The surface that this minibinder covered on its target, a Dabb family protein from Bacteroidota, spanned a helical stretch and the neighbouring strands. It offered nonpolar side chains to pack against, interspersed with polar and charged groups. All structures and binding outcomes described here were computed, and none was measured by experiment.

Target sequence: MSKRILIVILCILSYSCSTTTKPETPVQTPKLQHVVLIQYKDSVTSEEFKAIAQGAQTLKEIEGVHNLQYTTNVSPEGLNKGYTHSLTLYFENETDRDEVYLPHPIHQAFVKLFVPFTSDVLVYDYWEE

Starting binder sequence: QMTPEEAYELAKRLYEEGREEEMEAILAKMSLEELRQLKEIAIRRGNPPLKMIFKIFVAGKIV

Predicted complex (target, then binder):
Amino acid sequence: MSKRILIVILCILSYSCSTTTKPETPVQTPKLQHVVLIQYKDSVTSEEFKAIAQGAQTLKEIEGVHNLQYTTNVSPEGLNKGYTHSLTLYFENETDRDEVYLPHPIHQAFVKLFVPFTSDVLVYDYWEE
Amino acid sequence: QMTPEEAYELAKRLYEEGREEEMEAILAKMSLEELRQLKEIAIRRGNPPLKMIFKIFVAGKIV
């Protein structure tokens, strides 16, 4: 008997027989935070920064992208190590990052737009607890 | 399956011949590790246009 069939049967029996049991499969997992720190070439113009910022906002249209922010680094005392900008967002899970976001035509177009202006990019993904 | 050096020489030939769409179709099928190897080869051989192209495809897998 498949595990799917067993799980379905068990869930049905739980609802029939209990007033206090939680669903067997929790639907919530920690959010997957996606942090991109960006160092741009010195030659980038204000018009190019504006175009990049507009391109970054299009990522909001991708299913599974949450809390998208493209912002400047406001850390004091020159501690930014040249990473003047950030792109941050979160996913519900790895599937949304790996199978929806990364291959999405909107994401691929944004990468093609902004990468030529960069001198370095740092990507740091972590699970929010 | 091509070695990294064979893939690099194919990409370089397609780029030089102006066959960029064919080159990009090949790169789109490559893994992140294969694309990183191509970028390293472009750095070692001093090919800035190909380095940028491979940098873009690498970023498309991780950014």

The 63-residue binder engaged the target mainly through its fourth helix. Binder M52 lay against target P116, and binder I56 against target K112 and V115. Binder K55 rested on target V115 and hydrogen-bonded to T118, while the backbone of binder G60 bonded to target Q108. Beyond the helix, the binder's terminal V63 met target H34, V36, Y101 and F114. From the second helix, binder E24 formed a salt bridge with target K112. Each round mutated the running best, initially this design, and was judged against it.

## Round 1: K55E

K55E made no appreciable difference to predicted complex formation. The binder's lysine had lain across target V115 and hydrogen-bonded to the backbone and side chain of T118, whereas glutamate only grazed V115. The contacts did not explain why this loss cost so little. The starting design remained the running best.

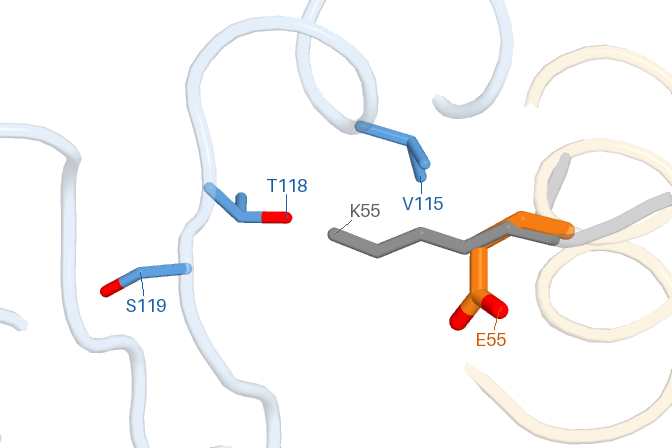
K55E beside target V115, T118 and S119, with the old side chain in gray, the new one in orange and target residues in blue. Throughout, dashed lines are the polar contacts of just the one model drawn; a bond that most other predictions lack is treated as absent in the text.

## Round 2: G60P

G60P rendered the binder far less sticky toward the target in the prediction. The glycine backbone had hydrogen-bonded to target Q108, and the variant could not be placed reliably. Proline lacks an amide hydrogen and constrains the backbone, so it may have distorted this end of the fourth helix.

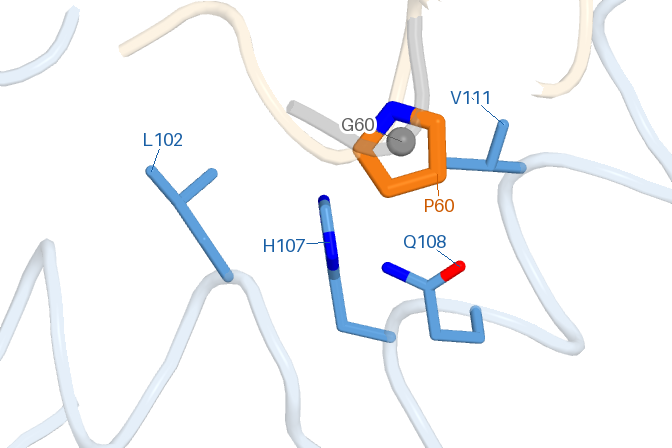
G60P laid onto the earlier design's pose, with target L102, H107, Q108 and V111.

## Round 3: A59L

Following A59L, predicted binding to the target was enhanced. Alanine in the fourth helix had only brushed target H107, V111 and V115, while leucine settled against V115 and V121. Its longer nonpolar side chain probably filled space between the target's helix and strand. A59L was carried forward.

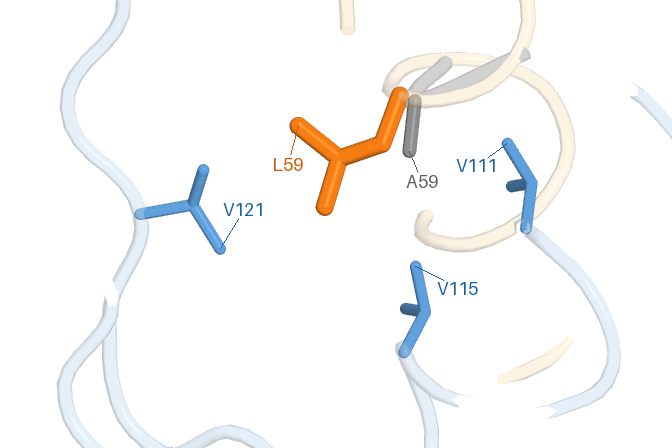
A59L with target V111, V115 and V121.

## Round 4: K55L/I62H

With K55L/I62H, the binder was predicted to bind the target far less readily, and no dependable arrangement of the complex emerged. Leucine could not reproduce the lysine's hydrogen bonds to target T118. Histidine introduced a polar ring late in the fourth helix, where isoleucine had skimmed target H34, L102 and V123. Either mutation, or both, could have been responsible.

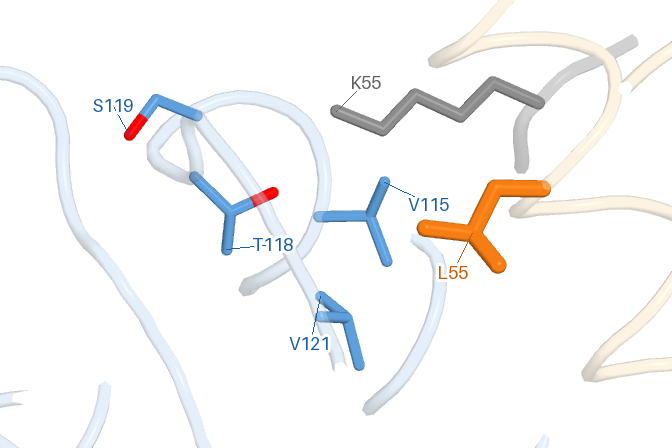
K55L with target V115, T118, S119 and V121.

## Round 5: E24Y/M52F

The predicted consequence of E24Y/M52F for complex formation was a large loss. Tyrosine gave up the salt bridge to target K112 and found no lasting partner. Phenylalanine lay against target P116 as methionine had, but nearby binder K55 lost a hydrogen bond to target T118. The missing charge and the bulkier ring were both plausible causes and could not be separated.

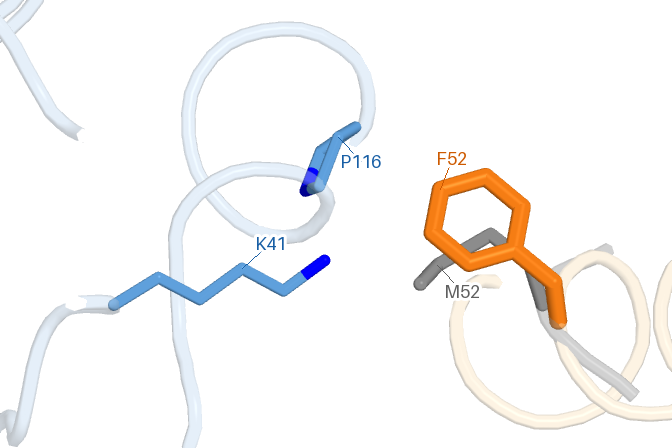
M52F with target K41 and P116.

## Round 6: L59W

L59W left the modelled binder less sticky toward the target. Tryptophan kept the leucine's contacts with target V115 and V121 and extended to F114, T118 and D120, while binder V63 gained contact with target V121. Touching more of the target therefore did not ensure a better design, perhaps because the rigid indole ring fitted this space awkwardly.

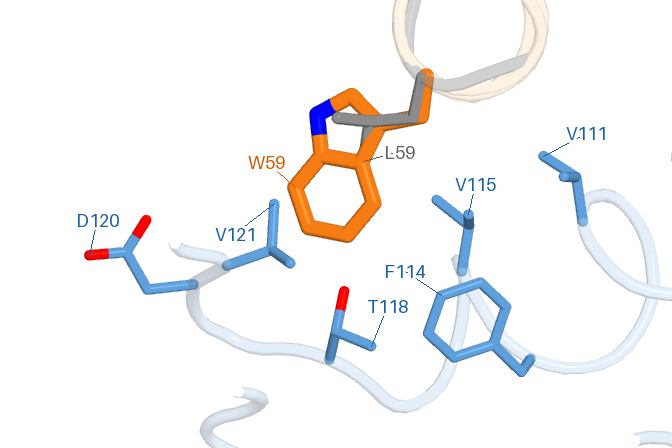
L59W with target V111, F114, V115, T118, D120 and V121.

## Round 7: G60T

After G60T, computed binding was reduced. Threonine leaned against target Q108 and V111, but the backbone hydrogen bond to Q108 disappeared and binder L59 lost contact with target V121. Together with the proline result, this suggested that glycine, having no side chain, let the helix sit close to the target.

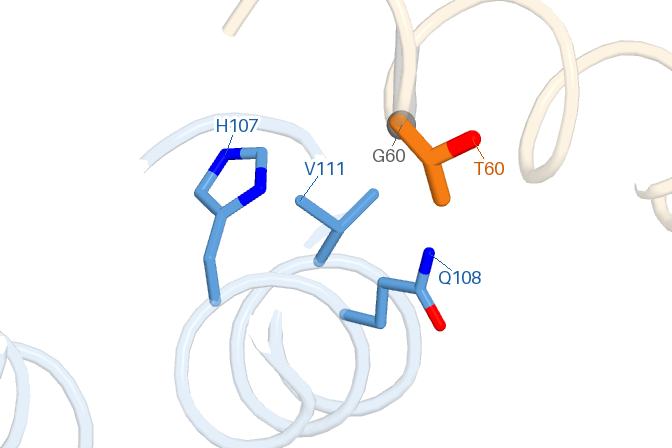
G60T with target H107, Q108 and V111.

## Round 8: M23Q

Carrying M23Q, the binder was expected to bind the target about as before. Neither methionine nor the more polar glutamine made persistent contact with the target from this site in the second helix. The running best continued to carry A59L alone.

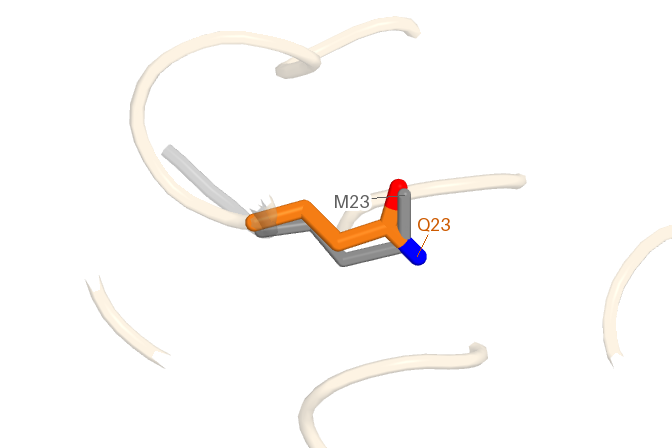
M23Q, with no target residue close enough to be drawn.

## Round 9: V63H

V63H brought a large loss in predicted complex formation. The terminal valine had nestled against target V36 and F114 while its backbone hydrogen-bonded to target H34 and Y101. With histidine, the binder's placement became uncertain. A larger, polar ring probably suited this nonpolar site poorly.

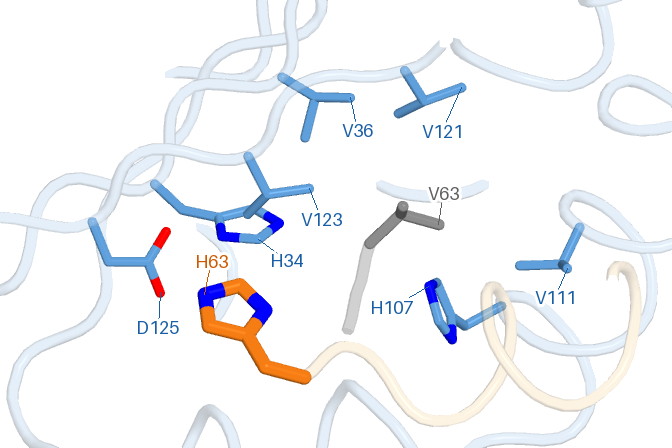
V63H laid onto the earlier design's pose, with target H34, V36, H107, V111, V121, V123 and D125.

## Round 10: I56D/L59V

I56D/L59V made the binder much less sticky toward the target, according to the prediction. Aspartate retained contact with target V115 but not K112, while valine still reached target V115 and V121. Elsewhere, binder M52 left target P116, and binder K55 lost its packing against target V115 and a hydrogen bond to T118. A charge pressed against nonpolar surface may have shifted the helix, although the shorter valine could also have contributed.

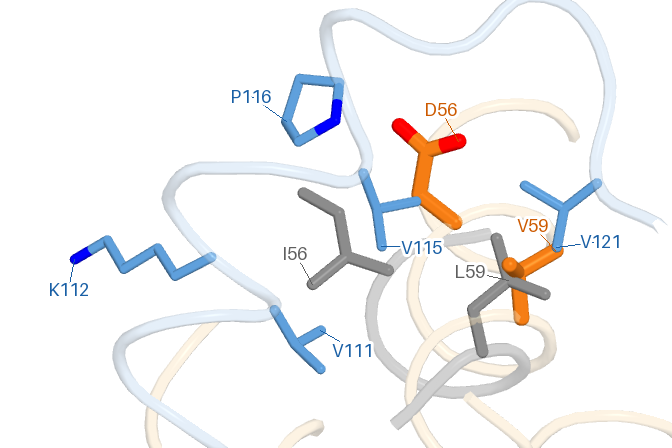
I56D/L59V with target V111, K112, V115, P116 and V121.

## Round 11: K55M

Following K55M, predicted binding was reduced. Methionine preserved the packing against target V115 but not the hydrogen bonds to T118. Their loss was at most a partial explanation, since glutamate had also forfeited them without a clear penalty, albeit before A59L was in place.

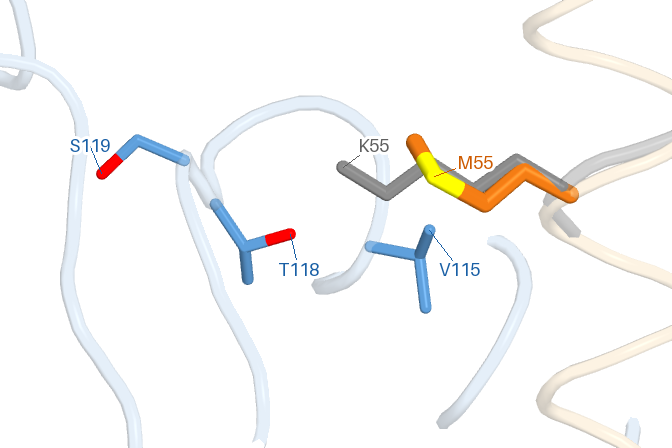
K55M with target V115, T118 and S119.

## Round 12: E24N/V63A

With E24N/V63A, the binder was expected to bind the target less readily. The uncharged asparagine lost the salt bridge to target K112. Alanine maintained the backbone hydrogen bonds to target H34 and Y101 but no longer reached V36 and F114. New contact between binder M52 and target V115 evidently did not compensate, and the share of each mutation remained unknown.

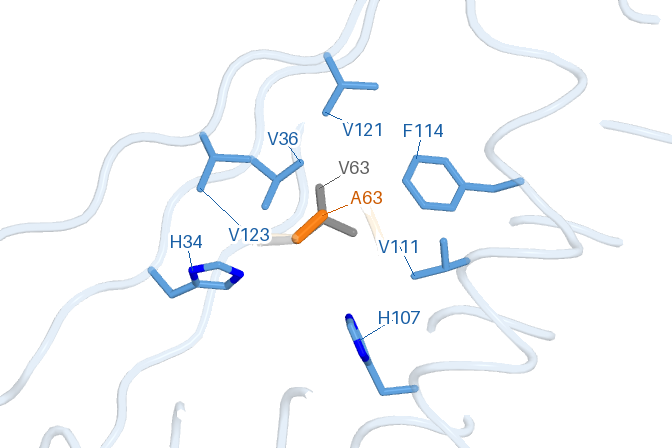
V63A with target H34, V36, H107, V111, F114, V121 and V123.

## Round 13: M23Q/K55R

The predicted consequence of M23Q/K55R for complex formation was a gain. Arginine kept the lysine's contacts with target V115 and T118 and added a hydrogen bond to the V115 backbone, while glutamine stayed clear of the target. Because M23Q alone had changed little in the same background, K55R was the likely source of the gain. Its guanidinium group can donate hydrogen bonds in several directions, which plausibly suited the target's neighbouring backbone carbonyls. Both mutations joined A59L in the running best.

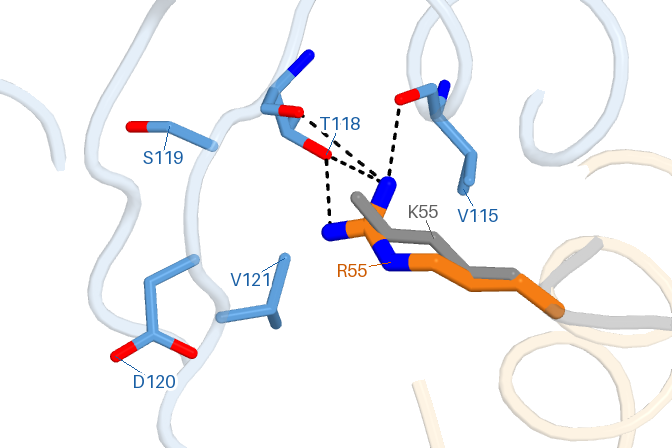
K55R with target V115, T118, S119, D120 and V121.

## Round 14: I62W

I62W rendered the modelled binder far less sticky toward the target. Where isoleucine had lightly touched target H34, L102 and V123, tryptophan pressed against V123, and binder G60 lost its backbone hydrogen bond to target Q108. Accommodating the large ring may have displaced the end of the helix.

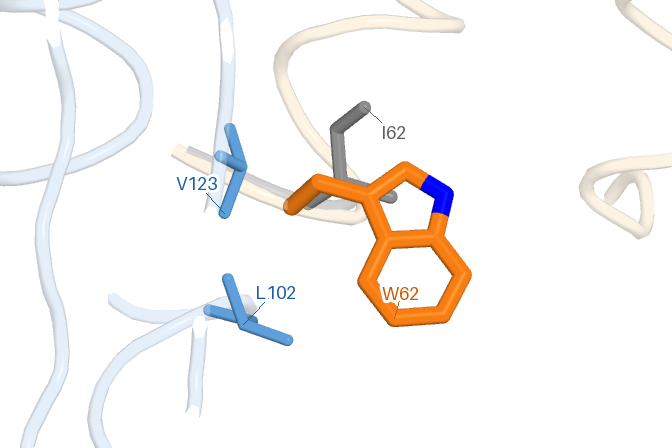
I62W with target L102 and V123.

## Round 15: E16D

After E16D, computed binding was essentially unaltered. The mutation shortened an acidic side chain in the binder's first helix without changing its charge, and neither residue engaged the target consistently. It was not retained.

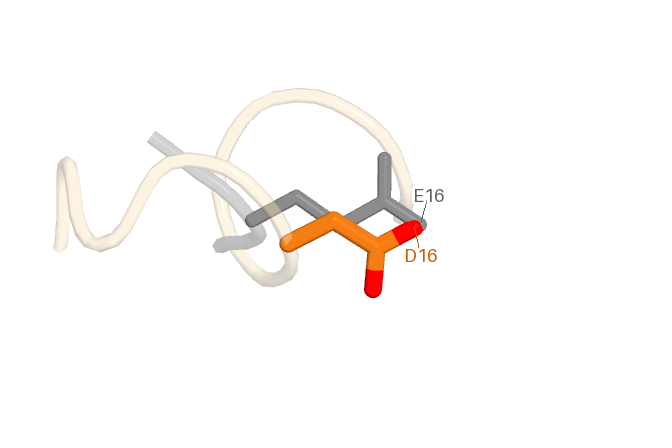
E16D, with no target residue near enough to be shown.

## Round 16: I56K/V63I

Bearing I56K/V63I, the binder was predicted to bind much less readily, and its position on the target could not be established. Lysine placed a positive charge where isoleucine had packed against target K112 and V115, possibly repelling K112. The extra carbon at binder position 63 might also have crowded target V36 and F114. Neither mutation was tested alone.

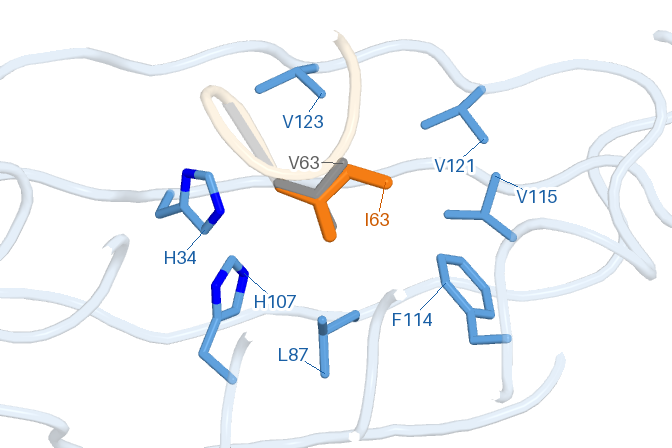
V63I with target H34, L87, H107, F114, V115, V121 and V123.

## Round 17: R55P

R55P produced a large loss in predicted complex formation, leaving no trustworthy model of the bound state. Proline could not supply the arginine's hydrogen bonds to target V115 and T118. It probably also disrupted the fourth helix, which carried most of the interface.

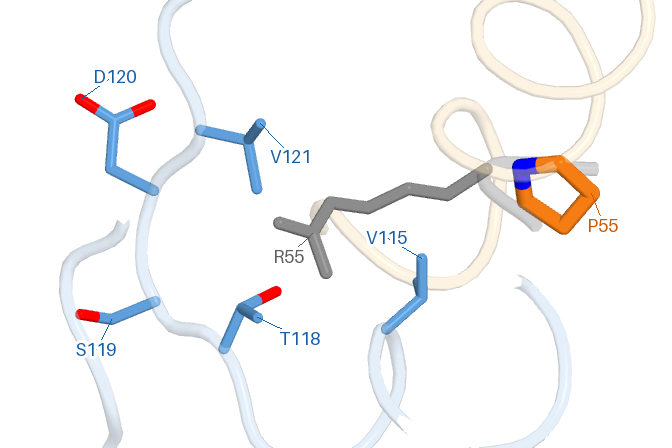
R55P with target V115, T118, S119, D120 and V121.

## Round 18: L59F

L59F was predicted to make the binder far less sticky toward the target. Phenylalanine met target V115 and V121 just as leucine had, so the contacts did not account for the result. Taken with tryptophan, it suggested that flat aromatic rings suited this site less well than leucine. Size alone was an unlikely cause, because the larger tryptophan had incurred the milder penalty, though in an earlier background.

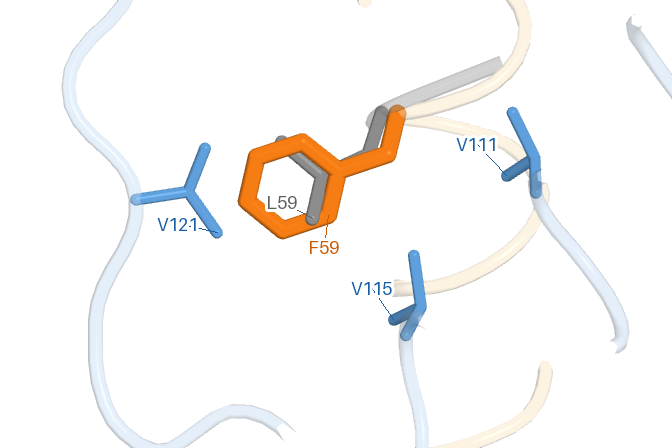
L59F with target V111, V115 and V121.

## Round 19: E34N/K51E

Following E34N/K51E, predicted binding was about the same. The pair removed a charge in the binder's third helix and reversed one in the fourth, but neither site was in sustained contact with the target before or after. The running best stood.

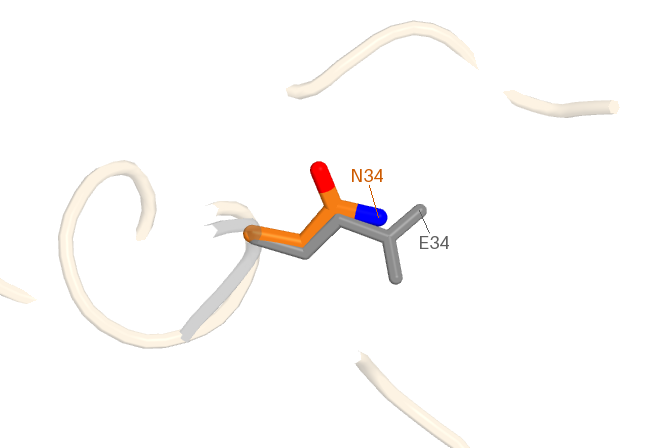
E34N, with no target residue close enough to appear.

## The final design and the target's preferences

The best design overall was M23Q/K55R/A59L. It ranked above the starting design, and its interface was predicted with confidence.

Final binder sequence: QMTPEEAYELAKRLYEEGREEEQEAILAKMSLEELRQLKEIAIRRGNPPLKMIFRIFVLGKIV

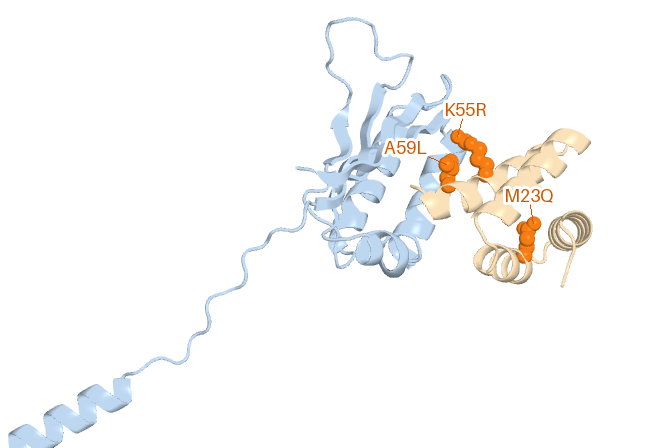
The whole final complex, with the target in pale blue, the binder in pale orange and the side chains changed by M23Q/K55R/A59L as orange spheres.

The predictions favoured a binder whose fourth helix covered target V115 with aliphatic side chains and made hydrogen bonds on either side. Leucine was the best residue tried at binder position 59, bridging target V115 and V121. Arginine was preferred at binder position 55, where it reached the backbone of target V115 and T118. Glycine was favoured at binder position 60, beside target Q108. At binder position 63, valine combined packing against target V36 and F114 with backbone bonds to H34 and Y101.

The favoured design also kept an acidic E24 opposite target K112, a flexible nonpolar M52 on target P116 and an aliphatic I56 against target K112 and V115, although these binder positions were changed only in pairs. Binder positions 16, 23, 34 and 51 lay outside the interface and tolerated the substitutions tried.

The predictions disfavoured proline at binder positions 55 and 60, threonine at 60, methionine at 55, and the aromatic rings tried at 59, 62 and 63. With less certainty, they also disfavoured either charge at position 56. Overall, they favoured an intact helix with closely fitting side chains over bulkier residues that merely touched more of the target.